Designing a minibinder against a transcriptional regulator

The target is a transcriptional regulator, and the binder is a helical miniprotein of 70 residues.

Target sequence: MTIPRLLIVDDDSEMRMMMVTYFQRHGFIAHPATSEAEINAHLAENRVDLILLDVMLADENGIEICARLRSEEDVPIILVSALSADHQRMAGYEVGADDYIAKPFNPELLIARVKAVLRRVRRSPSLSYRRATSVWRFGGWRYDGKRDEVIAPDGYQVMLSSRETALLKVLLANPHIPLTREEIAAALSDHPETDAGGRAIDVLVGRLRSKIERNPKAPQMLRTERGTGYVFACDVTREET

Starting binder sequence: MTANEKIKAIINRIIGYNFRLHEYLELQEESGEDKYSEEIKSLREKLEESIAELKEAYRKNGLEEYIKHL

Predicted complex (target, then binder):
Amino acid sequence: MTIPRLLIVDDDSEMRMMMVTYFQRHGFIAHPATSEAEINAHLAENRVDLILLDVMLADENGIEICARLRSEEDVPIILVSALSADHQRMAGYEVGADDYIAKPFNPELLIARVKAVLRRVRRSPSLSYRRATSVWRFGGWRYDGKRDEVIAPDGYQVMLSSRETALLKVLLANPHIPLTREEIAAALSDHPETDAGGRAIDVLVGRLRSKIERNPKAPQMLRTERGTGYVFACDVTREET
Amino acid sequence: MTANEKIKAIINRIIGYNFRLHEYLELQEESGEDKYSEEIKSLREKLEESIAELKEAYRKNGLEEYIKHL
Repeated sequence: MTIPRLLIVDDDSEMRMMMVTYFQRHGFIAHPATSEAEINAHLAENRVDLILLDVMLADENGIEICARLRSEEDVPIILVSALSADHQRMAGYEVGADDYIAKPFNPELLIARVKAVLRRVRRSPSLSYRRATSVWRFGGWRYDGKRDEVIAPDGYQVMLSSRETALLKVLLANPHIPLTREEIAAALSDHPETDAGGRAIDVLVGRLRSKIERNPKAPQMLRTERGTGYVFACDVTREET
Repeated sequence: MTANEKIKAIINRIIGYNFRLHEYLELQEESGEDKYSEEIKSLREKLEESIAELKEAYRKNGLEEYIKHL
């Protein structure tokens, strides 16, 4: 299980940073944004698992932003609003928001709602699995999520073991994000009892490199991040066929 | 300062008190002592006062429908 990545969108700087700090203390990666432009800039470069979106941004309406995001992204969205009339709540759900939280809120409620939405998305595979079952493109390669097939740039299928395929899927879900050996091991399945987990990850990374890197000794896509672990330093795009 | 700006400021103050209260409650639970009981009591009183202030601001500005959600 990867650490959830939140995007916190509020135009009040103190409120925004207070929420970011709070979520980071409670086991999340959290990033701030103030506007639709900043949301889009962040999404272009980063994986986001959930957006907390204030309805009342300076010159923007969070419900309208949610509607536009929903047409292009399937990331979960929770709307947050100071004026939580029933008609505004209904409008939020009609545009595809996953939850709606009235201000003022209690921080325990905020965490609980975020966790509930994340849990619900994972139990409803049609939202989460569109990314997992799509064709993924990386460095001229293709991964067909429906068939578990990996296709080289020259068009030939390359055979990966089940664990090599699982590692690739973790990397494709987290492009440009350094992952520790412990994070990778957790994502591949629960192996908390094995002290060789870190060394086993190194071996697995080496095997994957030998199959997808032009020069495994000078990797371009699956790079070592010293002091941290590994990073998939490769742009990853998806499409539905 | 506009009515919307005043309401937003009160809301932000309430949220700030909620975060501080939650932080003190966590510290007290971790310590196993009633070390922060006076801070917790003070924050609860400030919250009650600020919520009353918010309700009055809603009434004054024709926003009574929002009071029932507090």

The site on the target includes a helical face bearing Met15, Met18, Met19, Tyr22, Arg25 and His26. Alongside it lie the stretch from Lys103 to Glu108, the segment from Ala82 to Gln88, and an acidic loop containing Asp11 and Asp12.

All structures and changes in binding described here are predictions, and none has been measured. Substitutions are always in the binder. Each mutant is compared with the parent sequence, meaning the best design up to that point.

Mutant 1. With I15V/Y66F, affinity for the target will probably decrease. Ile15, in the binder's first helix, lies against the target's Met15, Lys103, Pro104 and Phe105, and the shorter valine no longer reaches Lys103. In the third helix, Tyr66 covers the target's Leu83, Ser84 and Ala85, whereas phenylalanine keeps only Ala85. Both substitutions thin the packing, so either may be responsible. The parent stays.

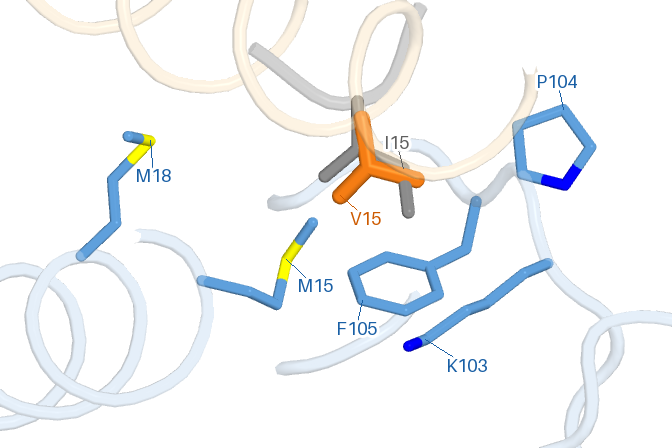
I15V near the target's Met15, Lys103, Pro104 and Phe105, with the old side chain in gray, the new one in orange and target residues in blue. Only one of the repeated predictions is pictured each time, with dashes for its possible hydrogen bonds; a bond that most other predictions lack is treated as absent in the text.

Mutant 2. The predicted outcome of A3P is no real change in binding. Neither alanine nor proline makes a lasting contact with the target from this position. Proline usually disrupts a helix, but it is often tolerated in the first turn, which may be why it costs nothing here. It is not adopted.

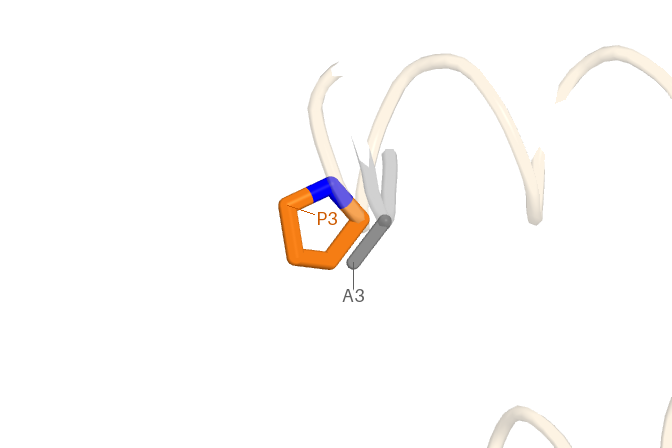
A3P, with no target residue close enough to be drawn.

Mutant 3. The N12S/F19M/H22Y change seems, in the model, to hurt binding. All three positions are in the first helix. Ser12 keeps the hydrogen bond of Asn12 to the target's Asp12 but loses the target's Met15. Methionine at 19 gives up the contact with the target's Phe105. Tyrosine at 22 touches only the target's Glu108, whereas histidine also met Pro107 and hydrogen-bonded to the target's Tyr22. The binder's Asn18 also loses its hydrogen bond to the Phe105 backbone. The losses are too widespread to blame on one substitution.

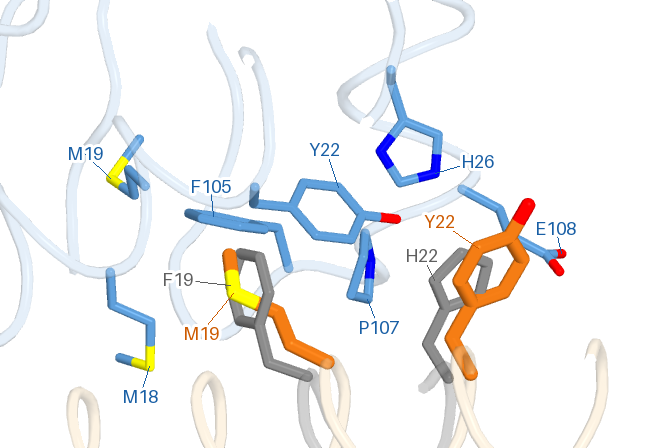
F19M and H22Y with the target's Met18, Met19, Tyr22, Phe105, Pro107 and Glu108.

Mutant 4. The I15K/N18Y/L70E form of the binder is expected to grip the target far less tightly. No reliable bound structure emerges, so we can reason only from the parent. Lysine puts a charge where Ile15 sat among largely nonpolar target groups, tyrosine removes the amide that bonded to the target's Phe105 backbone, and glutamate replaces a terminal leucine resting on the target's Pro104. Any of these could be costly.

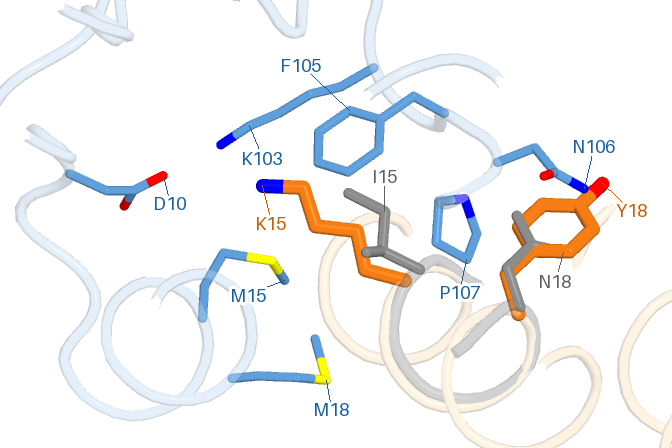
I15K and N18Y laid onto the parent's pose, near the target's Met15, Lys103, Phe105 and Asn106.

Mutant 5. We try H22A/E23Y, and modelled binding rises. In the first helix, alanine gives up the histidine's hydrogen bond and only grazes the target's Tyr22 and Pro107. Next door, Tyr23 lies against the target's Arg25, which Glu23 hardly reached, and the binder's Glu26 gains a salt bridge to that arginine. The gain may come from these contacts, from alanine's strong helix preference, or from both. This mutant becomes the parent sequence.

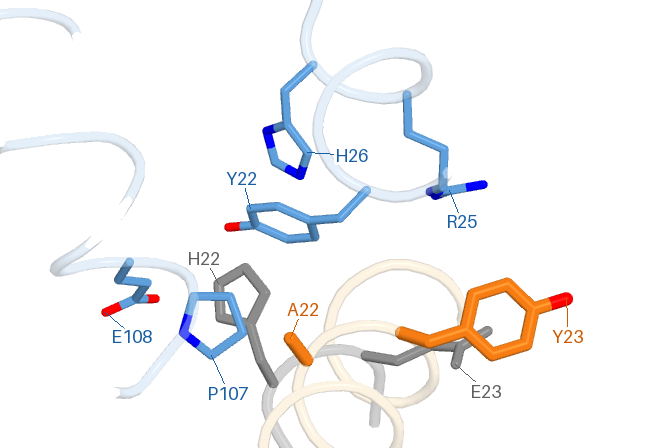
H22A and E23Y with the target's Tyr22, Arg25, His26 and Pro107.

Mutant 6. The prediction is that F19M weakens binding. The binder's Phe19 sits among the target's Met18, Met19, Tyr22, Phe105 and Pro107, and methionine touches the same residues. The contacts alone therefore do not explain the loss. Plausibly a flat, rigid ring fills this hydrophobic patch better than a flexible chain does. Phe19 stays.

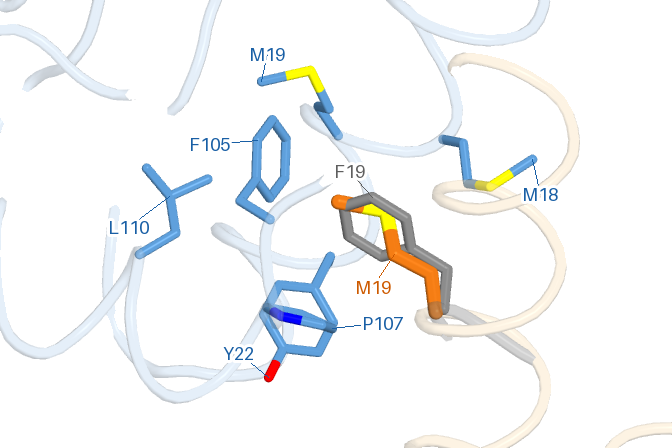
F19M among the target's Met18, Met19, Tyr22, Phe105 and Pro107.

Mutant 7. With Y58V, affinity will probably stay put. Tyr58, in the binder's second helix, only brushes the target's Ala82 and Lys103, and valine makes no lasting contact. The binder's Tyr66 and His69 pick up contacts elsewhere, without net benefit. In this parent the ring at 58 appears to contribute little. The parent is unchanged.

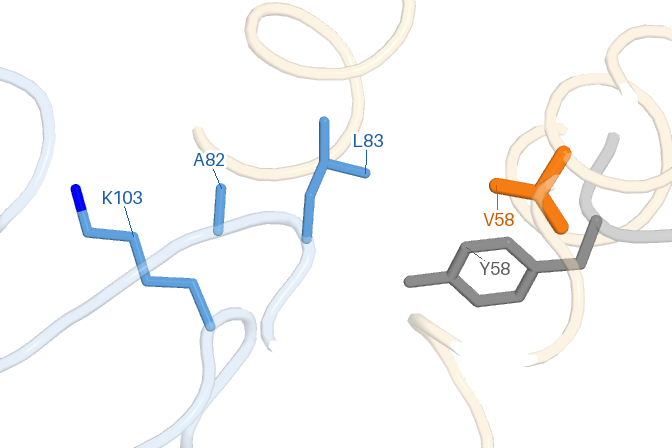
Y58V near the target's Ala82, Leu83 and Lys103.

Mutant 8. The computed outcome of A22M is essentially unchanged binding. Methionine reaches the target's Pro107 and Glu108, where alanine had only glancing contact with Pro107 and the target's Tyr22. The extra packing may be offset by the cost of ordering a long side chain. Ala22 is retained.

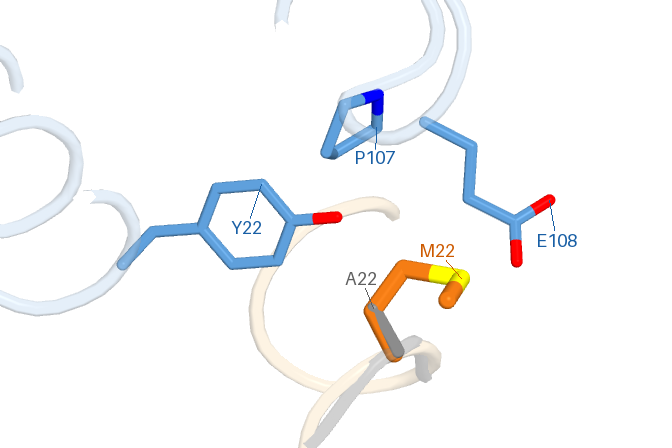
A22M beside the target's Tyr22, Pro107 and Glu108.

Mutant 9. The N18H/F19Y/Y58H change seems to hurt predicted binding badly. His18 touches the target's Asn106 and Pro107 but lacks the asparagine's hydrogen bond to the Phe105 backbone. Tyr19 keeps the neighbors of Phe19 while bringing a hydroxyl into a hydrophobic patch. His58 makes no lasting contact. Since valine was tolerated at 58, suspicion falls on the lost bond and the added hydroxyl, though neither is tested alone.

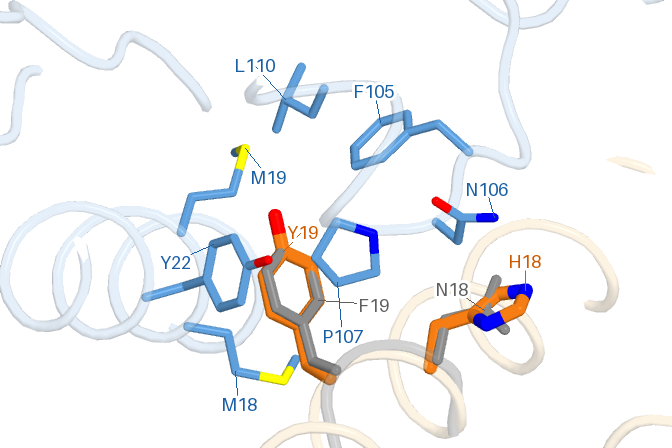
N18H and F19Y with the target's Met18, Met19, Tyr22, Phe105, Asn106 and Pro107.

Mutant 10. The I11F form is predicted to hold the target less tightly. Ile11, in the first helix, rests on the target's Ala82, Lys103 and Pro104, and so does phenylalanine. The contacts give no reason for the loss, but the larger ring may fit poorly in a space that suits a compact, branched side chain. Ile11 stays.

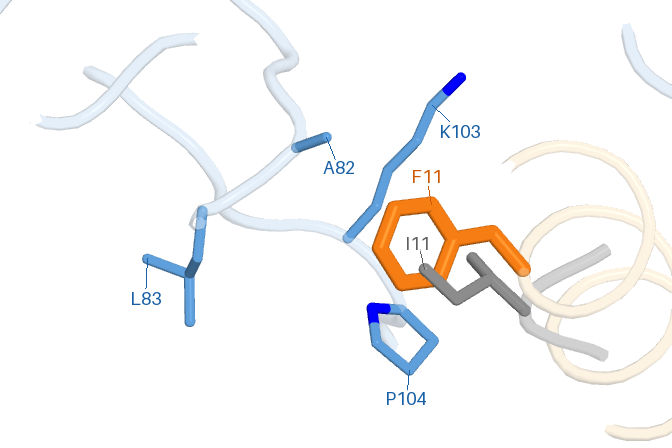
I11F against the target's Ala82, Lys103 and Pro104.

Mutant 11. We try L54W, and binding rises in the model. Leucine and tryptophan both reach the target's Pro104 from the second helix. Aromatic rings pack well against proline, and the broad indole probably covers it more fully. The gain comes even though the binder's Ile11 loses the target's Ala82 and its Leu70 loses Pro104. Trp54 is carried forward into the new parent.

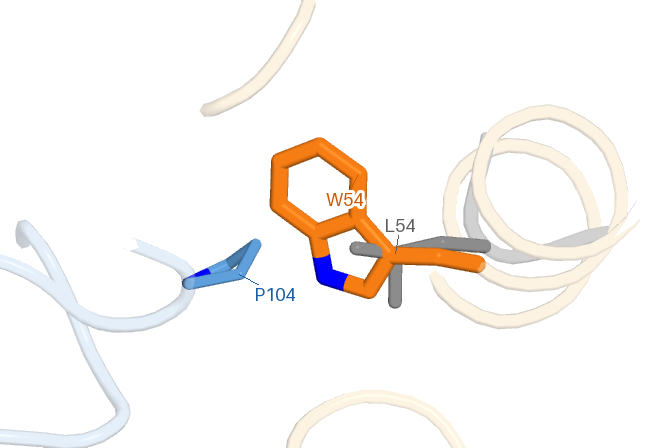
L54W beside the target's Pro104.

Mutant 12. The expectation is that I10L/G16F/Y23E strengthens binding. Position 10 has no lasting target contact with either residue. Gly16 scarcely meets the target's Met18, whereas Phe16 spreads over the target's Glu14, Met15 and Met18. Position 23 returns to glutamate and largely lets go of the target's Arg25, so the tyrosine is evidently dispensable here. Phe16 is the likeliest contributor, since it covers nonpolar surface and replaces a helix-weakening glycine, but it is not tested alone. All three substitutions enter the parent sequence.

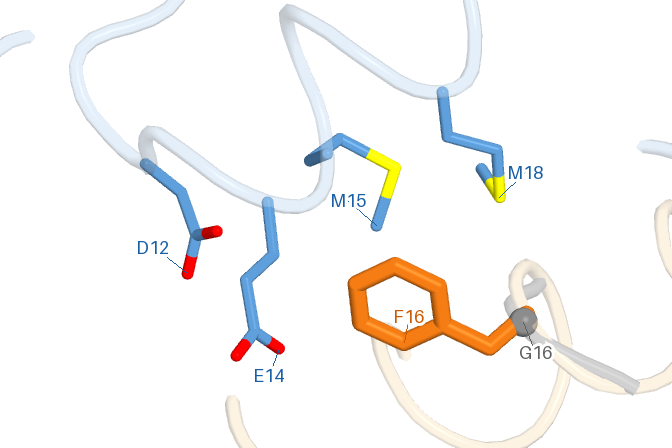
G16F with the target's Glu14, Met15 and Met18.

Mutant 13. With N18H/H69N, affinity will probably fall. His18 keeps contact with the target's Asn106 but again lacks the hydrogen bond to the Phe105 backbone. Position 69, in the binder's tail, has no lasting contact either way. In the current parent, the binder's Trp54 and Tyr58 reach the target's Leu83 and its Tyr66 reaches Gln88, and this packing is lost too. The result is consistent with a need for asparagine at 18, and the parent stays.

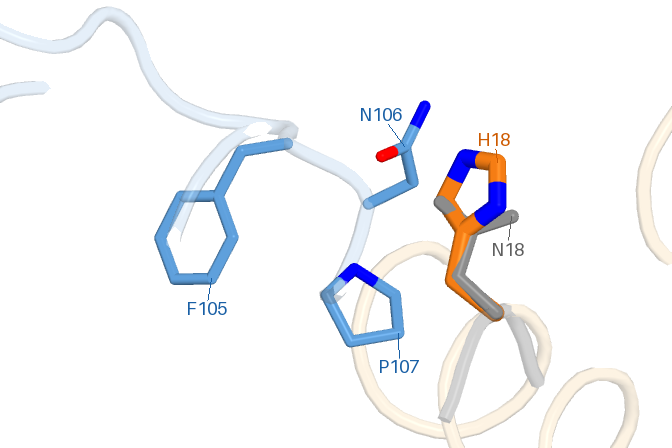
N18H near the target's Phe105, Asn106 and Pro107.

Mutant 14. The predicted outcome of I14M/Y66F/I67S is a large loss of binding. The complex cannot be modelled with confidence, so the new contacts are unknown. In the parent, Ile14 rests on the target's Pro104, Tyr66 spans the target's Leu83, Ser84, Ala85 and Gln88, and Ile67 just grazes Leu83. The mutant may disturb these contacts, and a small polar serine could also loosen the third helix.

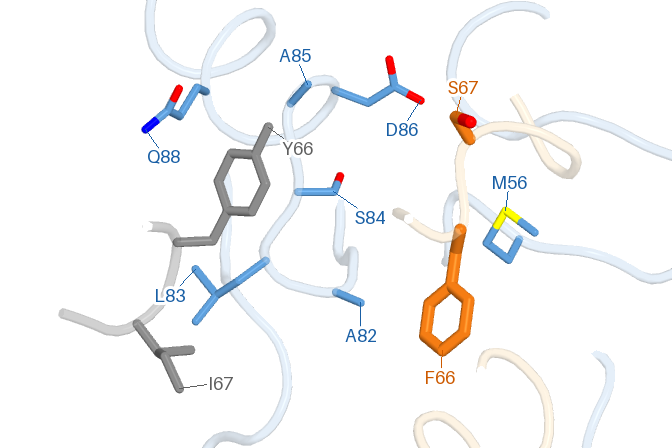
Y66F and I67S laid onto the parent's pose, near the target's Leu83, Ser84, Ala85 and Gln88.

Mutant 15. The N4I change seems to hurt greatly, according to the prediction. Neither residue has a lasting target contact from this spot near the start of the first helix. Farther away, the binder's Trp54 and Tyr58 lose the target's Leu83, while Tyr58 hydrogen-bonds to the Ala82 backbone instead and the binder's Asn12 bonds to the target's Asp12. An indirect shift in the fold or pose is possible, but the contacts do not explain so large an effect. Asn4 stays.

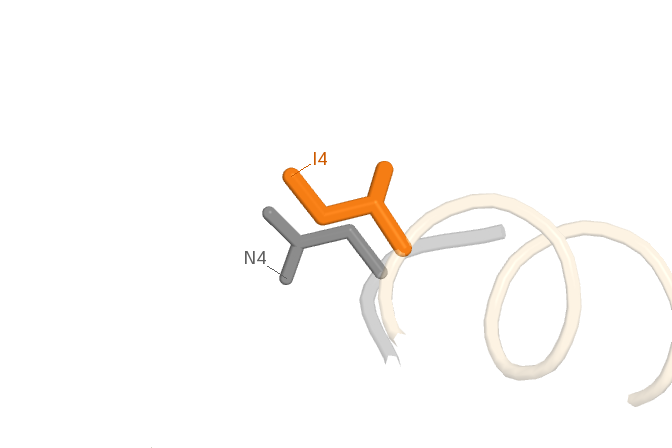
N4I, with no target residue near enough to appear.

Mutant 16. The A22H/L63N form is computed to grip the target much more weakly. The restored histidine adds the target's Glu108 to the Pro107 contact that alanine makes. Position 63, in the third helix, has no lasting target contact, but replacing leucine with a polar residue of low helix preference may unsettle the binder's fold. The binder's Trp54 and Tyr58 again lose the target's Leu83. The two substitutions' effects cannot be separated.

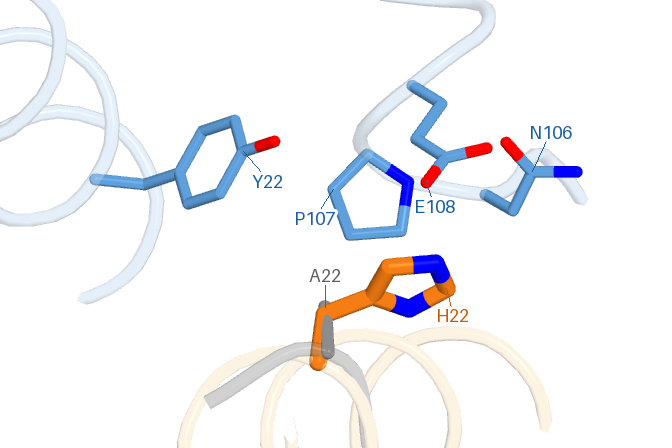
A22H beside the target's Tyr22, Pro107 and Glu108.

Mutant 17. We try K8Y, and predicted binding drops. Lys8, in the first helix, formed a salt bridge with the target's Asp11 in the starting design but only brushes it in this parent. Tyrosine packs against the target's Ala82 instead, while the binder's Tyr58 loses the target's Leu83 and its Tyr66 loses Gln88. The ring may crowd this region, and removing a positive charge near the acidic loop may also cost something. Lys8 stays.

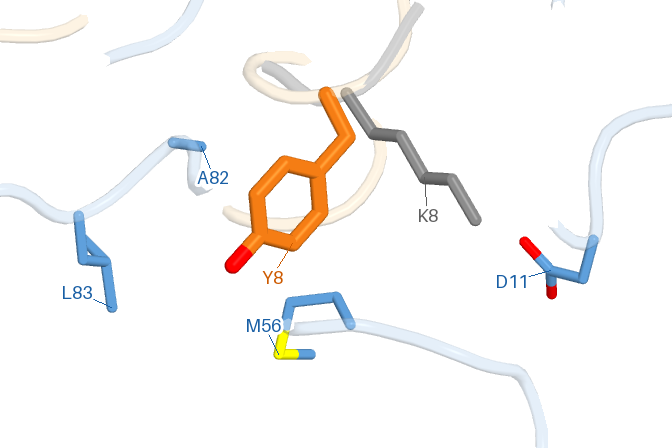
K8Y near the target's Asp11, Ala82 and Leu83.

Mutant 18. The prediction is that N18S/E26D/Y58W weakens binding sharply. Ser18 touches the target's Pro107 but loses Asn106 and the bond to the Phe105 backbone. Asp26, shorter than glutamate, keeps the hydrogen bond to the target's His26 but not the salt bridge to Arg25, which the binder's Glu30 takes up. Trp58 has no lasting contact, whereas Tyr58 packed against the target's Leu83 and bonded to its backbone. Each substitution removes a polar interaction, and any could contribute. The parent stays.

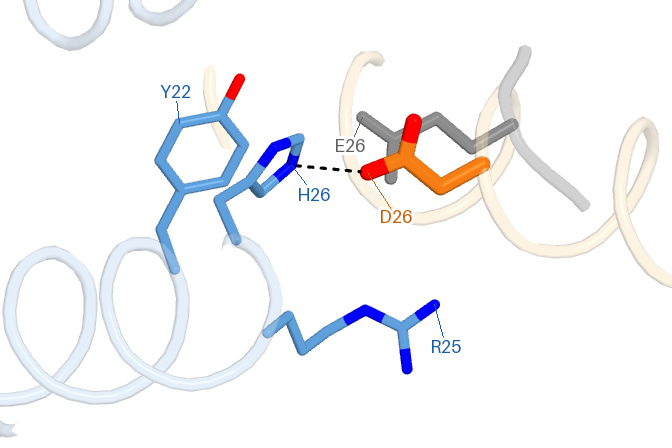
E26D with the target's Tyr22, Arg25 and His26.

The best design overall is mutant 12, which differs from the start by I10L/G16F/H22A/L54W. It is predicted to bind far better than the starting design, and its interface is modelled with confidence.

Final binder sequence: MTANEKIKALINRIIFYNFRLAEYLELQEESGEDKYSEEIKSLREKLEESIAEWKEAYRKNGLEEYIKHL

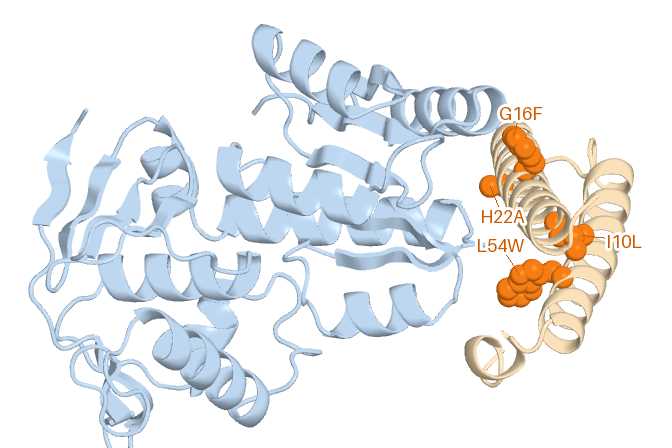
The final complex, with the target in pale blue, the binder in pale orange and the side chains that differ from the start as orange spheres.

For this target, the predictions favor a hydrophobic face on the binder's first helix. Ile11, Ile14 and Ile15 gather around the target's Pro104, while Phe16 and Phe19 cover its methionine-rich helix. Shape matters as well as hydrophobicity: isoleucine is preferred to phenylalanine at binder position 11, and phenylalanine to methionine at 19. Alanine is enough at 22. From the other helices, the binder's Trp54 covers the target's Pro104 and Leu83, and its Tyr58 and Tyr66 lie along the segment around Leu83, although Tyr58 was dispensable in an earlier parent.

The favored polar residues are the binder's Asn18, which bonds to the target's Phe105 backbone, and its Glu26, which reaches the target's Arg25 and His26. Support for these, as for Ile14, Ile15, Phe16 and Tyr66, comes from contacts and from mutants with several substitutions, so it is less direct. The predictions argue against charged or polar groups in the hydrophobic patch, tyrosine at binder position 8, and changes that pull the second helix off the target's Leu83. They also caution against assuming that a residue without target contacts, such as the binder's Asn4, is free to change.